# Replacements in a nanobody designed against a DUF1488 family protein

The target is a DUF1488 family protein from Burkholderiaceae, possibly just one domain of it.

Target sequence: MSYEQTPGTLPIEISHDVRFTLTIDGVEQRFVISREALEDHFGYEVGRIGAAVEAFGRGKVRIFEVAVRKPNIGETDSIVITTFDF

Starting nanobody, numbered sequentially rather than by an antibody scheme: QVQLVESGGGLVQAGDSLTLSCAASGRTSSILRMGWFRQHPGKEREFVASIRWSDGSTYYADSVKGRFTISRDDVKNMVYLQMNSLKPEDTAVYYCAAKTRSLDSSGYRLPPYWGQGTQVTVSS

The predicted pose of the binder on its target:
């Protein structure tokens, strides 16, 4: 299985969550990792601008490993990752 | 070990309110976060809401924001889901989940504990 952050995309904070896109075996899939997962596992400091994306960056390797194991890749517009996935 | 028991499901009409309860027992001192998931027929479980046990901070899926409220009673080890303005698309089996700080023998966090589920059916 081959995966990477989809070229031309960047992780973006949306409503305190972080949206990101991976290409997984040639299939583009959007994900959203929840604020609470970033708090629980990756040191998100609530209330500071940019903190969610920074926390995402700290956890990127593990977040990608979790993301590619989620069910229904290629079958839905967006897949949510929560604290319960870690 | 943590054991979870959901209750409060049932058949209601669109626009009604319903409160689900989840009783946690066992090694509850290790609980990091509790939450609710739901499973529509033929679909994977989807996240609904969670509450961090230490400070009560909450997080909601977009589809339920403004309609659902998660709360806790940390003395009774209870978690509640108040569901208002119910819609037919809220019809699902609702599961209580607990994430703990506990680690397995390899140093990884254990998977979540799950209840058996409670059915909520919202008729139009």
């Amino acid at each position: 299985m081959s995966y990477e952050q989809t070229p031309g995309t960047l992780p973006i904070e949306i409503s305190h969550d972080v949206r990101f896109t991976l290409t997984i075996d040639g299939v583009e899939q959007r994900f959203v990792i929840s604020r609470e997962a970033l708090e629980d596992h990756f040191g998100y400091e609530v209330g500071r601008i940019g903190a969610a994306v920074e926390a995402f960056g700290r956890g990127k390797v593990r977040i990608f490993e979790v993301a590619v194991r989620k069910p229904n890749i290629g079958e839905t517009d967006s897949i949510v990752i929560t604290t319960f996935d870690f | 070990q943590v054991q979870l028991v959901e209750s409060g499901g049932g058949l209601v009409q669109a626009g009604d309110s319903l409160t689900l309860s989840c009783a946690a027992s066992g090694r509850t001192s290790s609980i990091l976060r509790m939450g609710w998931f739901r499973q529509h027929p033929g679909k994977e479980r989807e996240f609904v809401a969670s509450i961090r046990w230490s400070d009560g901070s909450t997080y909601y899926a977009d589809s339920v924001k403004g309609r659902f409220t998660i709360s806790r009673d940390d003395v009774k080890n209870m978690v509640y889901l108040q569901m208002n303005s119910l819609k037919p698309e809220d019809t699902a089996v609702y599961y209580c989940a607990a994430k703990t700080r506990s680690l397995d023998s390899s140093g990884y966090r254990l998977p979540p504990y799950w209840g058996q589920g409670t059915q909520v059916t919202v008729s139009s």

All structures and outcomes here are computed rather than measured, with each effect judged by comparing predicted interfaces.

## G35E

The nanobody's G35, in CDR1, lies just within reach of target F84. With glutamate there, predicted affinity falls sharply, and the starting design remains the current lead. The mutant cannot be placed reliably on the target. Glycine has no side chain, so a plausible explanation is that glutamate forces both bulk and charge into a tight space beside an aromatic ring.

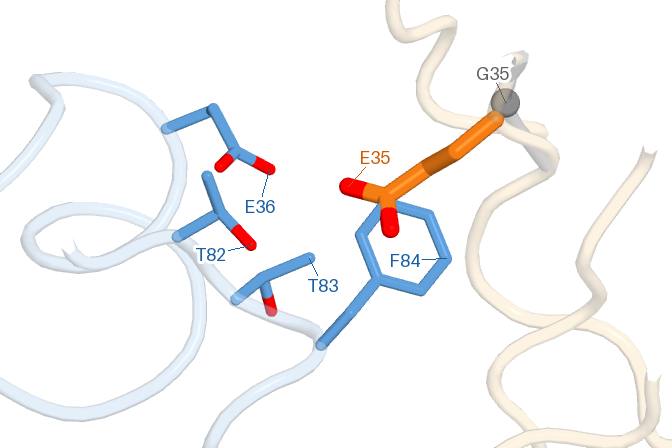
G35E is overlaid on the earlier pose near target E36, T82, T83 and F84, with the old residue in gray, the new one in orange and the target's residues in blue. In every panel, a dashed line is a polar contact in that particular model; the text goes by what most predictions agree on, which may be fewer bonds.

## R52L+Y59F+K99P

In CDR2, R52 forms a salt bridge with target E39, while Y59 hydrogen-bonds to target D17 and lies against D17, S34, R35 and E36. K99 in CDR3 rests on the target's F84.

The mutant ranks far lower, with no dependable binding geometry. It gives up a charge pair and the tyrosine hydroxyl while putting proline into CDR3. Any of these could hurt, and their effects cannot be separated.

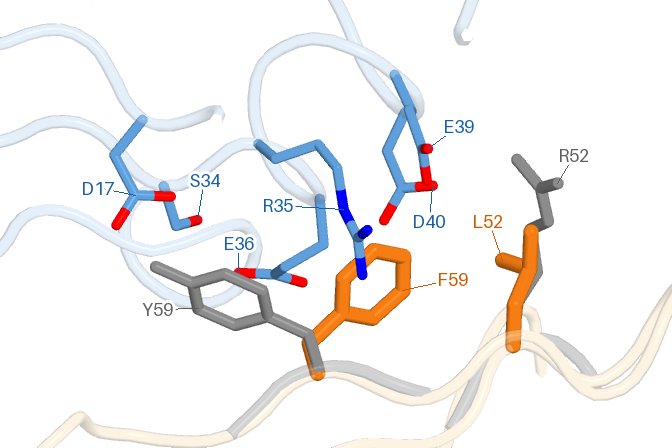
Y59F and R52L are overlaid on the earlier pose beside target D17, S34, R35, E36, E39 and D40.

## L32Y+T58V+P112L

These replacements touch each of the binding loops. L32 contacts target D40, T58 makes a backbone hydrogen bond to target R35, and P112 sits against target F84.

The combination is expected to be a weaker binder, and its placement is uncertain. Tyrosine and leucine are larger than the residues they replace, so crowding is possible, but there are no trustworthy contacts to confirm it.

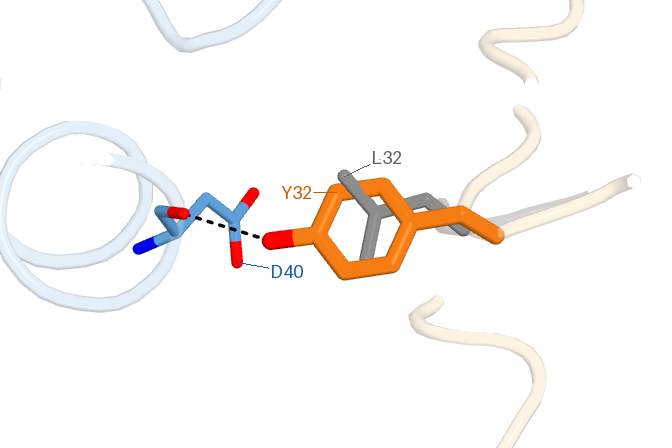
L32Y is shown with target D40.

## R109M

R109 in CDR3 leans on the target's H41 without forming a salt bridge. The methionine mutant is predicted to bind more tightly and becomes the current lead.

M109 keeps the H41 contact. The site probably needs only a long, flexible side chain, and methionine supplies one without the cost of partly burying an unpaired charge.

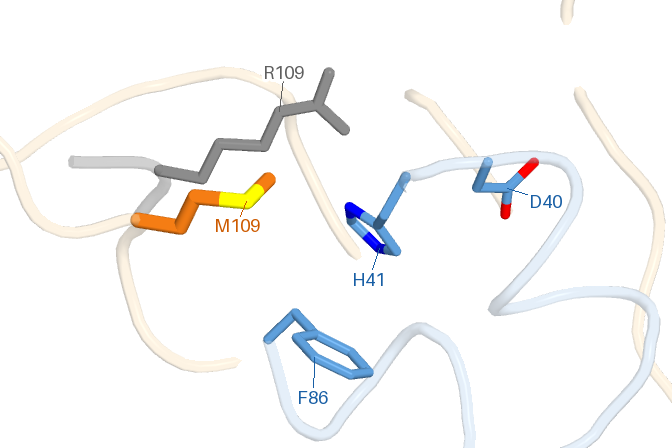
R109M is shown among target D40, H41 and F86.

## M109F

Phenylalanine now replaces the methionine that lies against target H41. Predicted affinity falls, so M109 stays.

F109 still touches H41, and the contacts alone do not explain the drop. Hydrophobicity is evidently not the whole story: a rigid ring may fit this surface less well than a chain that can bend.

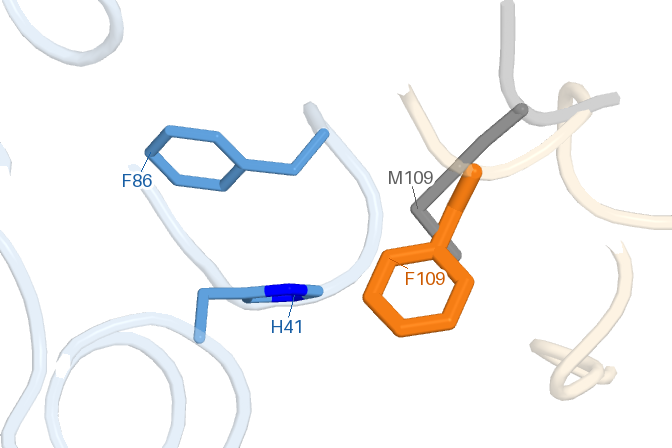
M109F is shown beside target H41 and F86.

## A98L+Y108F+P112A

All three positions are in CDR3. A98 only grazes target F84, Y108 has no consistent partner on the target, and P112 rests against F84.

The calculation favors this mutant, and all three replacements enter the current lead. The contacts hardly change: L98 grazes F84, F108 has no regular partner, and A112 takes over from proline against F84. A subtle adjustment of the loop might be responsible, but no single replacement can be credited.

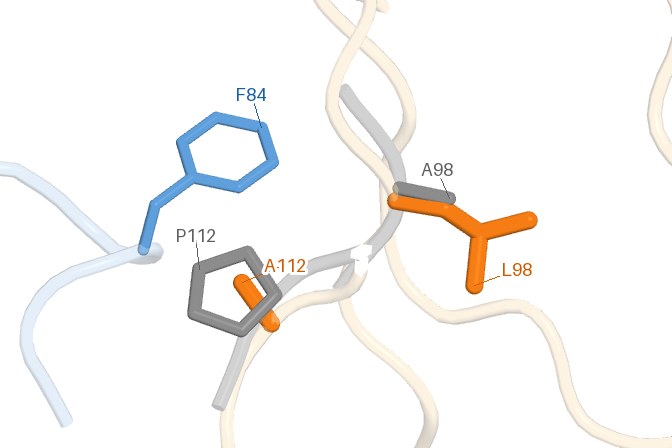
P112A and A98L are shown around target F84.

## R33T

In the current lead, R33 of CDR1 forms salt bridges with E36, E39 and D40, the acidic face of a target helix. It also lies against target E36, T83 and F84. With threonine, the design is expected to be a much weaker binder and is set aside.

T33 keeps only the T83 and F84 contacts. Elsewhere, R52 gains a salt bridge to target D40 and Y59 settles against target D17, but T58 loses its backbone hydrogen bond to target R35 and Y59 no longer lies against that arginine. In this background, the gains apparently do not make up for the lost charge pairing.

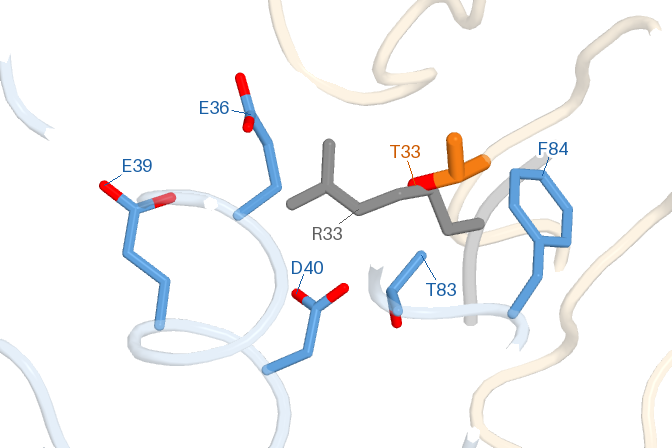
R33T is shown with target E36, E39, D40, T83 and F84.

## R33Y+Y59D+L98Y

R33 pairs with the acidic helix, Y59 hydrogen-bonds to target D17 and covers S34, R35 and E36, and L98 brushes target F84. The calculation strongly disfavors replacing them in this way.

No reliable complex emerges. Removing a positive charge and adding a negative one near an acidic surface is a likely problem, although the added bulk at position 98 could also contribute.

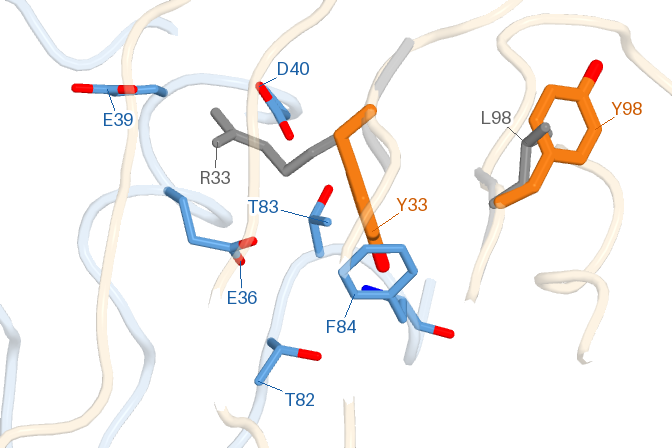
R33Y and L98Y are overlaid on the earlier pose near target E36, E39, D40, T82, T83 and F84.

## S50E+K99R+A112I

The nanobody's S50, K99 and A112 all contact target F84, and S50 also hydrogen-bonds to target E36. Predicted affinity drops steeply for this mutant, whose position on the target is unresolved.

Every replacement adds volume around the same ring, which may overfill its pocket. E50 would also bring a negative charge next to E36.

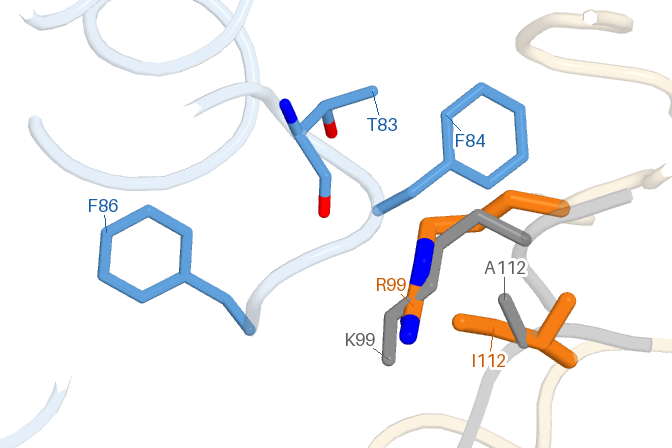
K99R and A112I are shown with target T83, F84 and F86.

## Y59W+A97N+A112Y

Y59 supplies the hydrogen bond to target D17, while the small methyl groups of A97 and A112 touch target F84. This mutant ranks far below the current lead.

The prediction does not settle on a binding mode, so the cause is open. Tryptophan lacks the tyrosine hydroxyl, and both asparagine and tyrosine need more room beside F84 than alanine does.

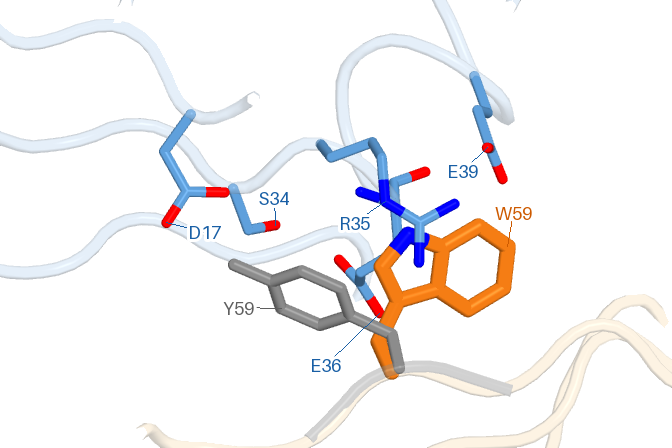
Y59W is overlaid on the earlier pose beside target D17, S34, R35, E36 and E39.

## S57D+L98A+L110V

S57 in CDR2 makes only slight contact with target E39, as L98 does with target F84. L110 in CDR3 has no persistent target contact. Predicted affinity is essentially unchanged, and the current lead is kept.

D57 forms a salt bridge with target R35 but also sits near the negative E39, so attraction and repulsion may cancel. A98 and V110 behave much like their predecessors. R52 also picks up target D40 and Y59 rests on target D17, without any net benefit.

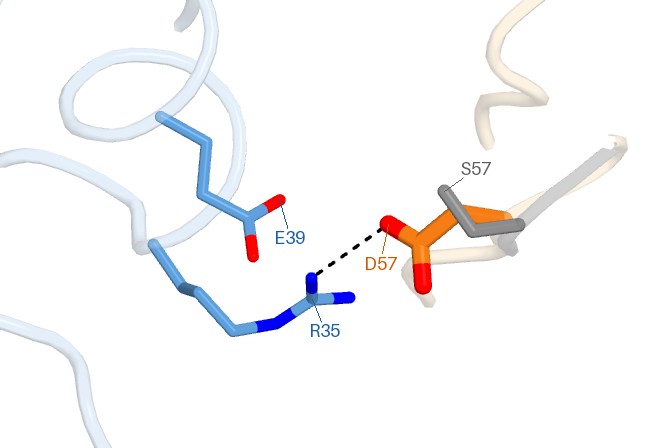
S57D is shown with target R35 and E39.

## R33N

Here asparagine replaces the arginine that bridges target E36, E39 and D40. The mutant is predicted to bind far more weakly.

N33 hydrogen-bonds to D40 and still contacts target T83 and F84. As with threonine, the T58 hydrogen bond and the Y59 contact to target R35 disappear. A short, neutral side chain seems unable to do arginine's job in this arrangement.

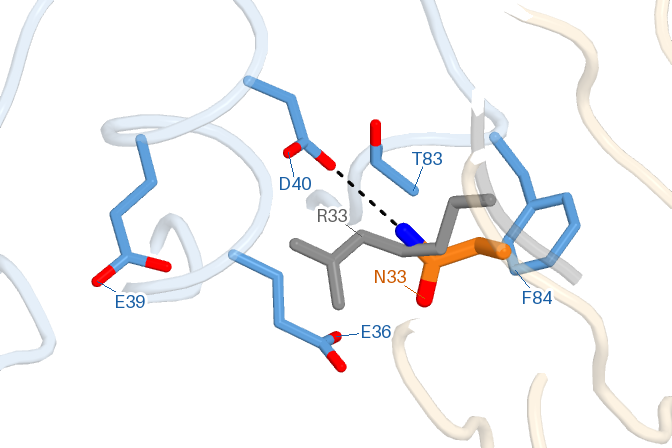
R33N is shown with target E36, E39, D40, T83 and F84.

## R33H+T58Y+Y59S

This mutant alters R33 at the acidic helix, T58 at target R35, and Y59 across target D17 and S34 to E36. It ranks much lower.

H33 touches target E36, T83 and F84 and hydrogen-bonds to D40, but forms no salt bridges. Y58 finds no lasting partner, and S59 merely skims E36. S50 loses its hydrogen bond to E36, and R52 ends up near the similarly charged target R35. M109 gains contact with D40, which is probably little compensation for such widespread losses.

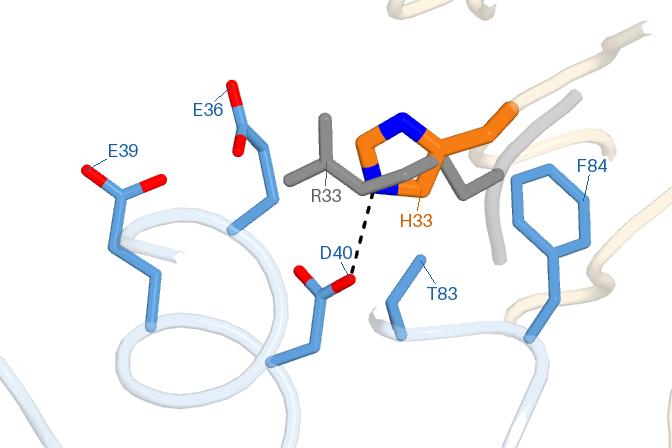
R33H is shown with target E36, E39, D40, T83 and F84.

## Y59E

This time Y59 is replaced alone, with its hydrogen bond to target D17 and its contacts with S34, R35 and E36 at stake. The calculation disfavors glutamate.

E59 makes a salt bridge with R35 and still touches E36, but its charge lies close to target E36 and E39. R33 loses its bridges to both, and S50 loses its bond to E36, although R52 gains a bridge to target D40. Pairing with R35 appears not to repay losing the tyrosine and disturbing the neighboring polar network.

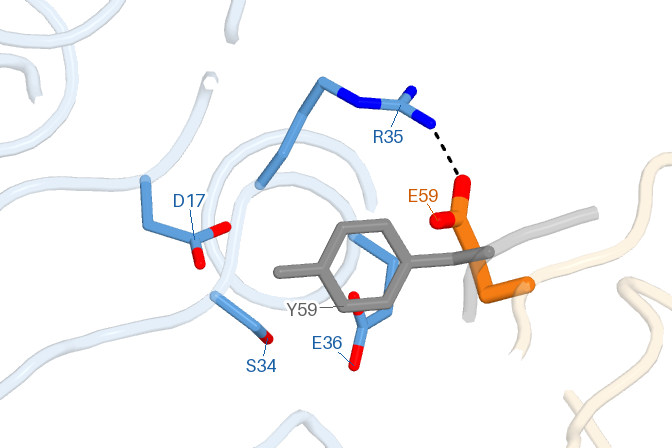
Y59E is shown beside target D17, S34, R35 and E36.

## L32Y+S50D+Y59E

L32 lies against target D40, S50 contacts target E36 and F84, and Y59 reaches from target D17 to the start of the helix. A much weaker binder is expected from this combination, and no credible docking geometry is found.

The drop is larger than for Y59E alone, suggesting that L32Y, S50D or both add to the damage. Two new carboxylates near E36 would be a poor electrostatic match.

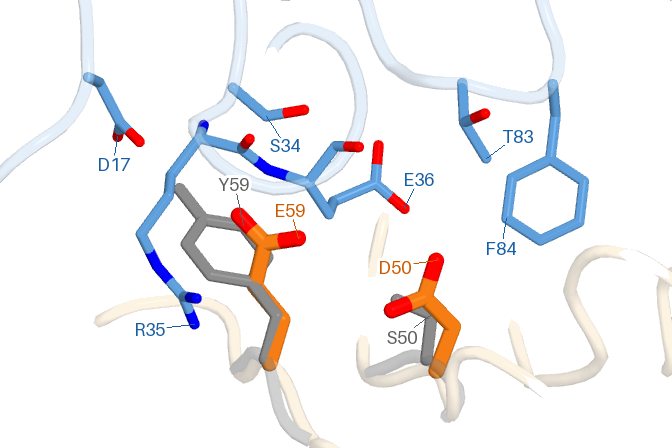
Y59E and S50D are overlaid on the earlier pose near target D17, S34, R35, E36, T83 and F84.

## M109P

Proline takes the place of M109, the CDR3 residue resting on target H41. Predicted affinity falls a long way.

P109 loses H41 and only brushes target R62 and F86. Proline probably lacks the reach of methionine, and its restricted backbone may also reshape the loop.

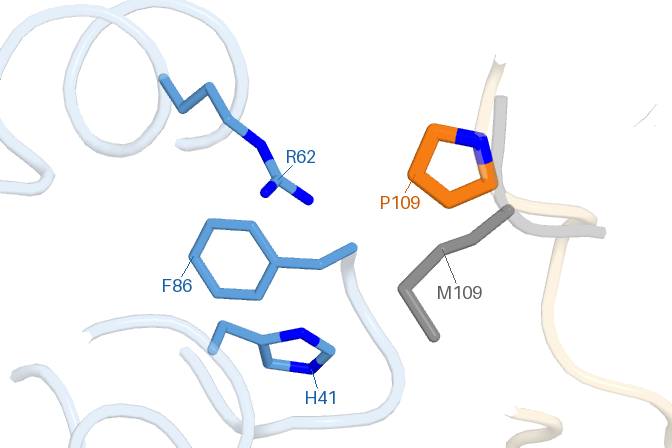
M109P is shown with target H41, R62 and F86.

## L32P

L32 contacts target D40 and directly precedes R33 in CDR1. The proline mutant is strongly disfavored by the calculation and has no well-defined placement.

Proline shortens the side chain and removes the backbone NH. It may distort CDR1 enough to misplace R33, though that cannot be checked without a reliable structure.

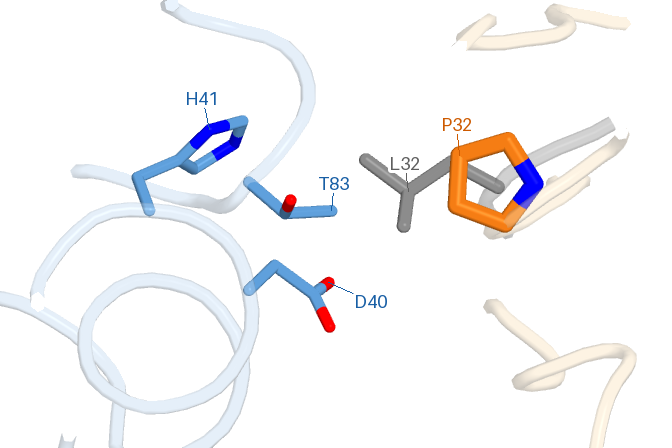
L32P is shown with target D40, H41 and T83.

## R33T+L98A+R101K

R33 holds its salt bridges to target E36, E39 and D40, L98 lightly touches target F84, and R101 in CDR3 has no regular target contact. The mutant is predicted to bind more tightly and becomes the current lead.

The nanobody shifts on the target. T33 contacts T83 and F84, A98 still grazes F84, and K101 stays free. In the framework, E46 gains a hydrogen bond to target N72 and F47 meets target V80, while R52 in CDR2 now lies against target E36. The nanobody loses the contacts of L32 with D40 and E44 with P71, along with the S50 hydrogen bond to E36.

R33T alone lowered predicted affinity sharply, so L98A, R101K or both change how it is tolerated. They may allow a different fit that no longer depends on R33, but their own contacts do not show how.

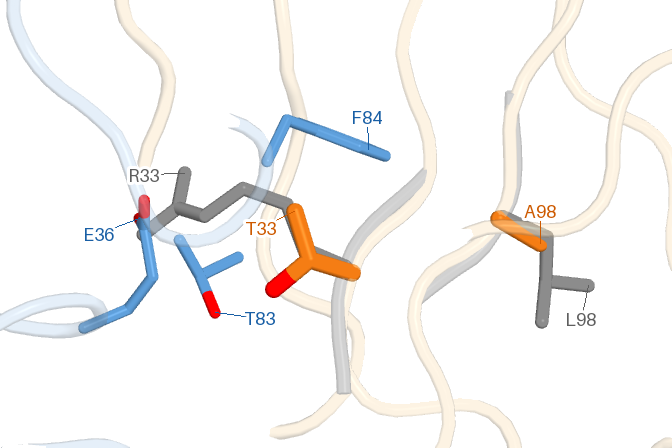
R33T and L98A are shown near target E36, T83 and F84, with the old binder overlaid on the new pose.

## D55E+Y59A+F108L

In the shifted pose, D55 of CDR2 forms a salt bridge with target R35. Y59 hydrogen-bonds to target D17 and the backbone of R35, and lies against D17, S34 and V80. F108 just reaches target R62.

The mutant ranks far lower and cannot be positioned with confidence, so the current lead stands. Stripping Y59 down to alanine is the most obvious suspect, but the other replacements are not tested separately.

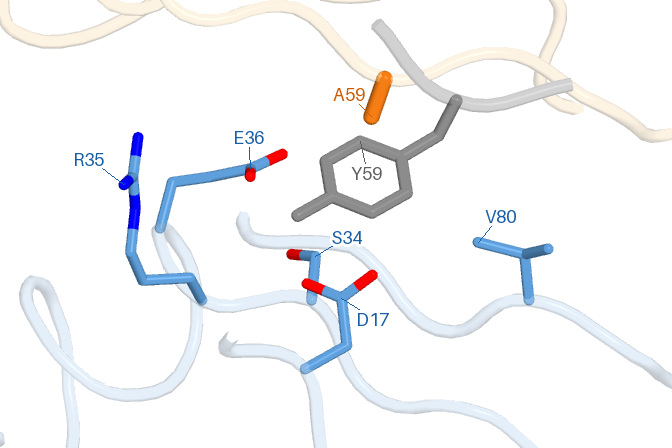
Y59A is shown with target D17, S34, R35, E36 and V80.

## What the predictions favor against this target

The best design differs from the start by R33T+R101K+Y108F+R109M+P112A. It ranks far higher, and its interface is predicted with confidence.

Its sequence is: QVQLVESGGGLVQAGDSLTLSCAASGRTSSILTMGWFRQHPGKEREFVASIRWSDGSTYYADSVKGRFTISRDDVKNMVYLQMNSLKPEDTAVYYCAAKTKSLDSSGFMLPAYWGQGTQVTVSS

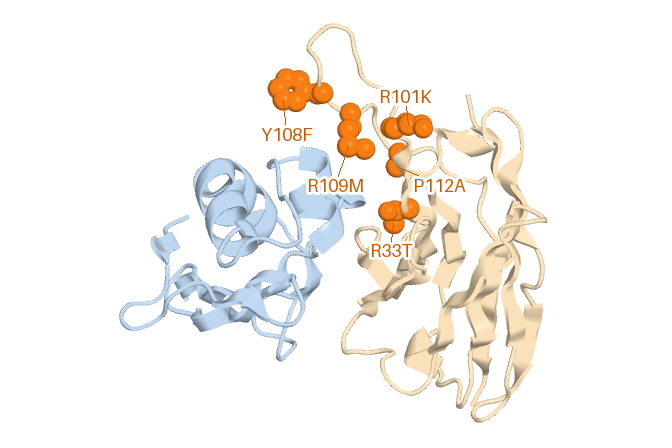
The whole complex is shown with the target in pale blue, the nanobody in pale orange and the side chains that differ from the start as orange spheres.

Target F84 is the hydrophobic center of the modelled interface, surrounded by the nanobody's T33, F37, A97, K99 and A112. The predictions favor keeping G35 and small residues at 50, 97 and 112. Mutants that enlarge these rank lower, although only G35E is tested alone.

The target helix calls for matched charges. Nanobody R52 pairs with E39 and D40, while D55 pairs with R35 and S57 hydrogen-bonds to it. Extra acids at 50 or 59 appear only in disfavored mutants, probably because of nearby E36 and E39. Position 33 depends on context: arginine is preferred in the earlier pose, and threonine is favored only alongside L98A+R101K.

Position 59 suits tyrosine, which combines ring contacts with hydrogen bonds to target D17 and the R35 backbone. Every mutant that replaces it ranks lower. At 109, against target D40 and H41, flexible and uncharged methionine is favored over arginine, phenylalanine and proline. Proline is also disfavored at 32.

The framework completes the interface, with F47 against target V80 and T82, E46 bonded to N72, and D62 bonded to T76 and the S78 backbone despite the nearby negative D77. These framework positions are never varied, so their importance is inferred from the modelled contacts alone.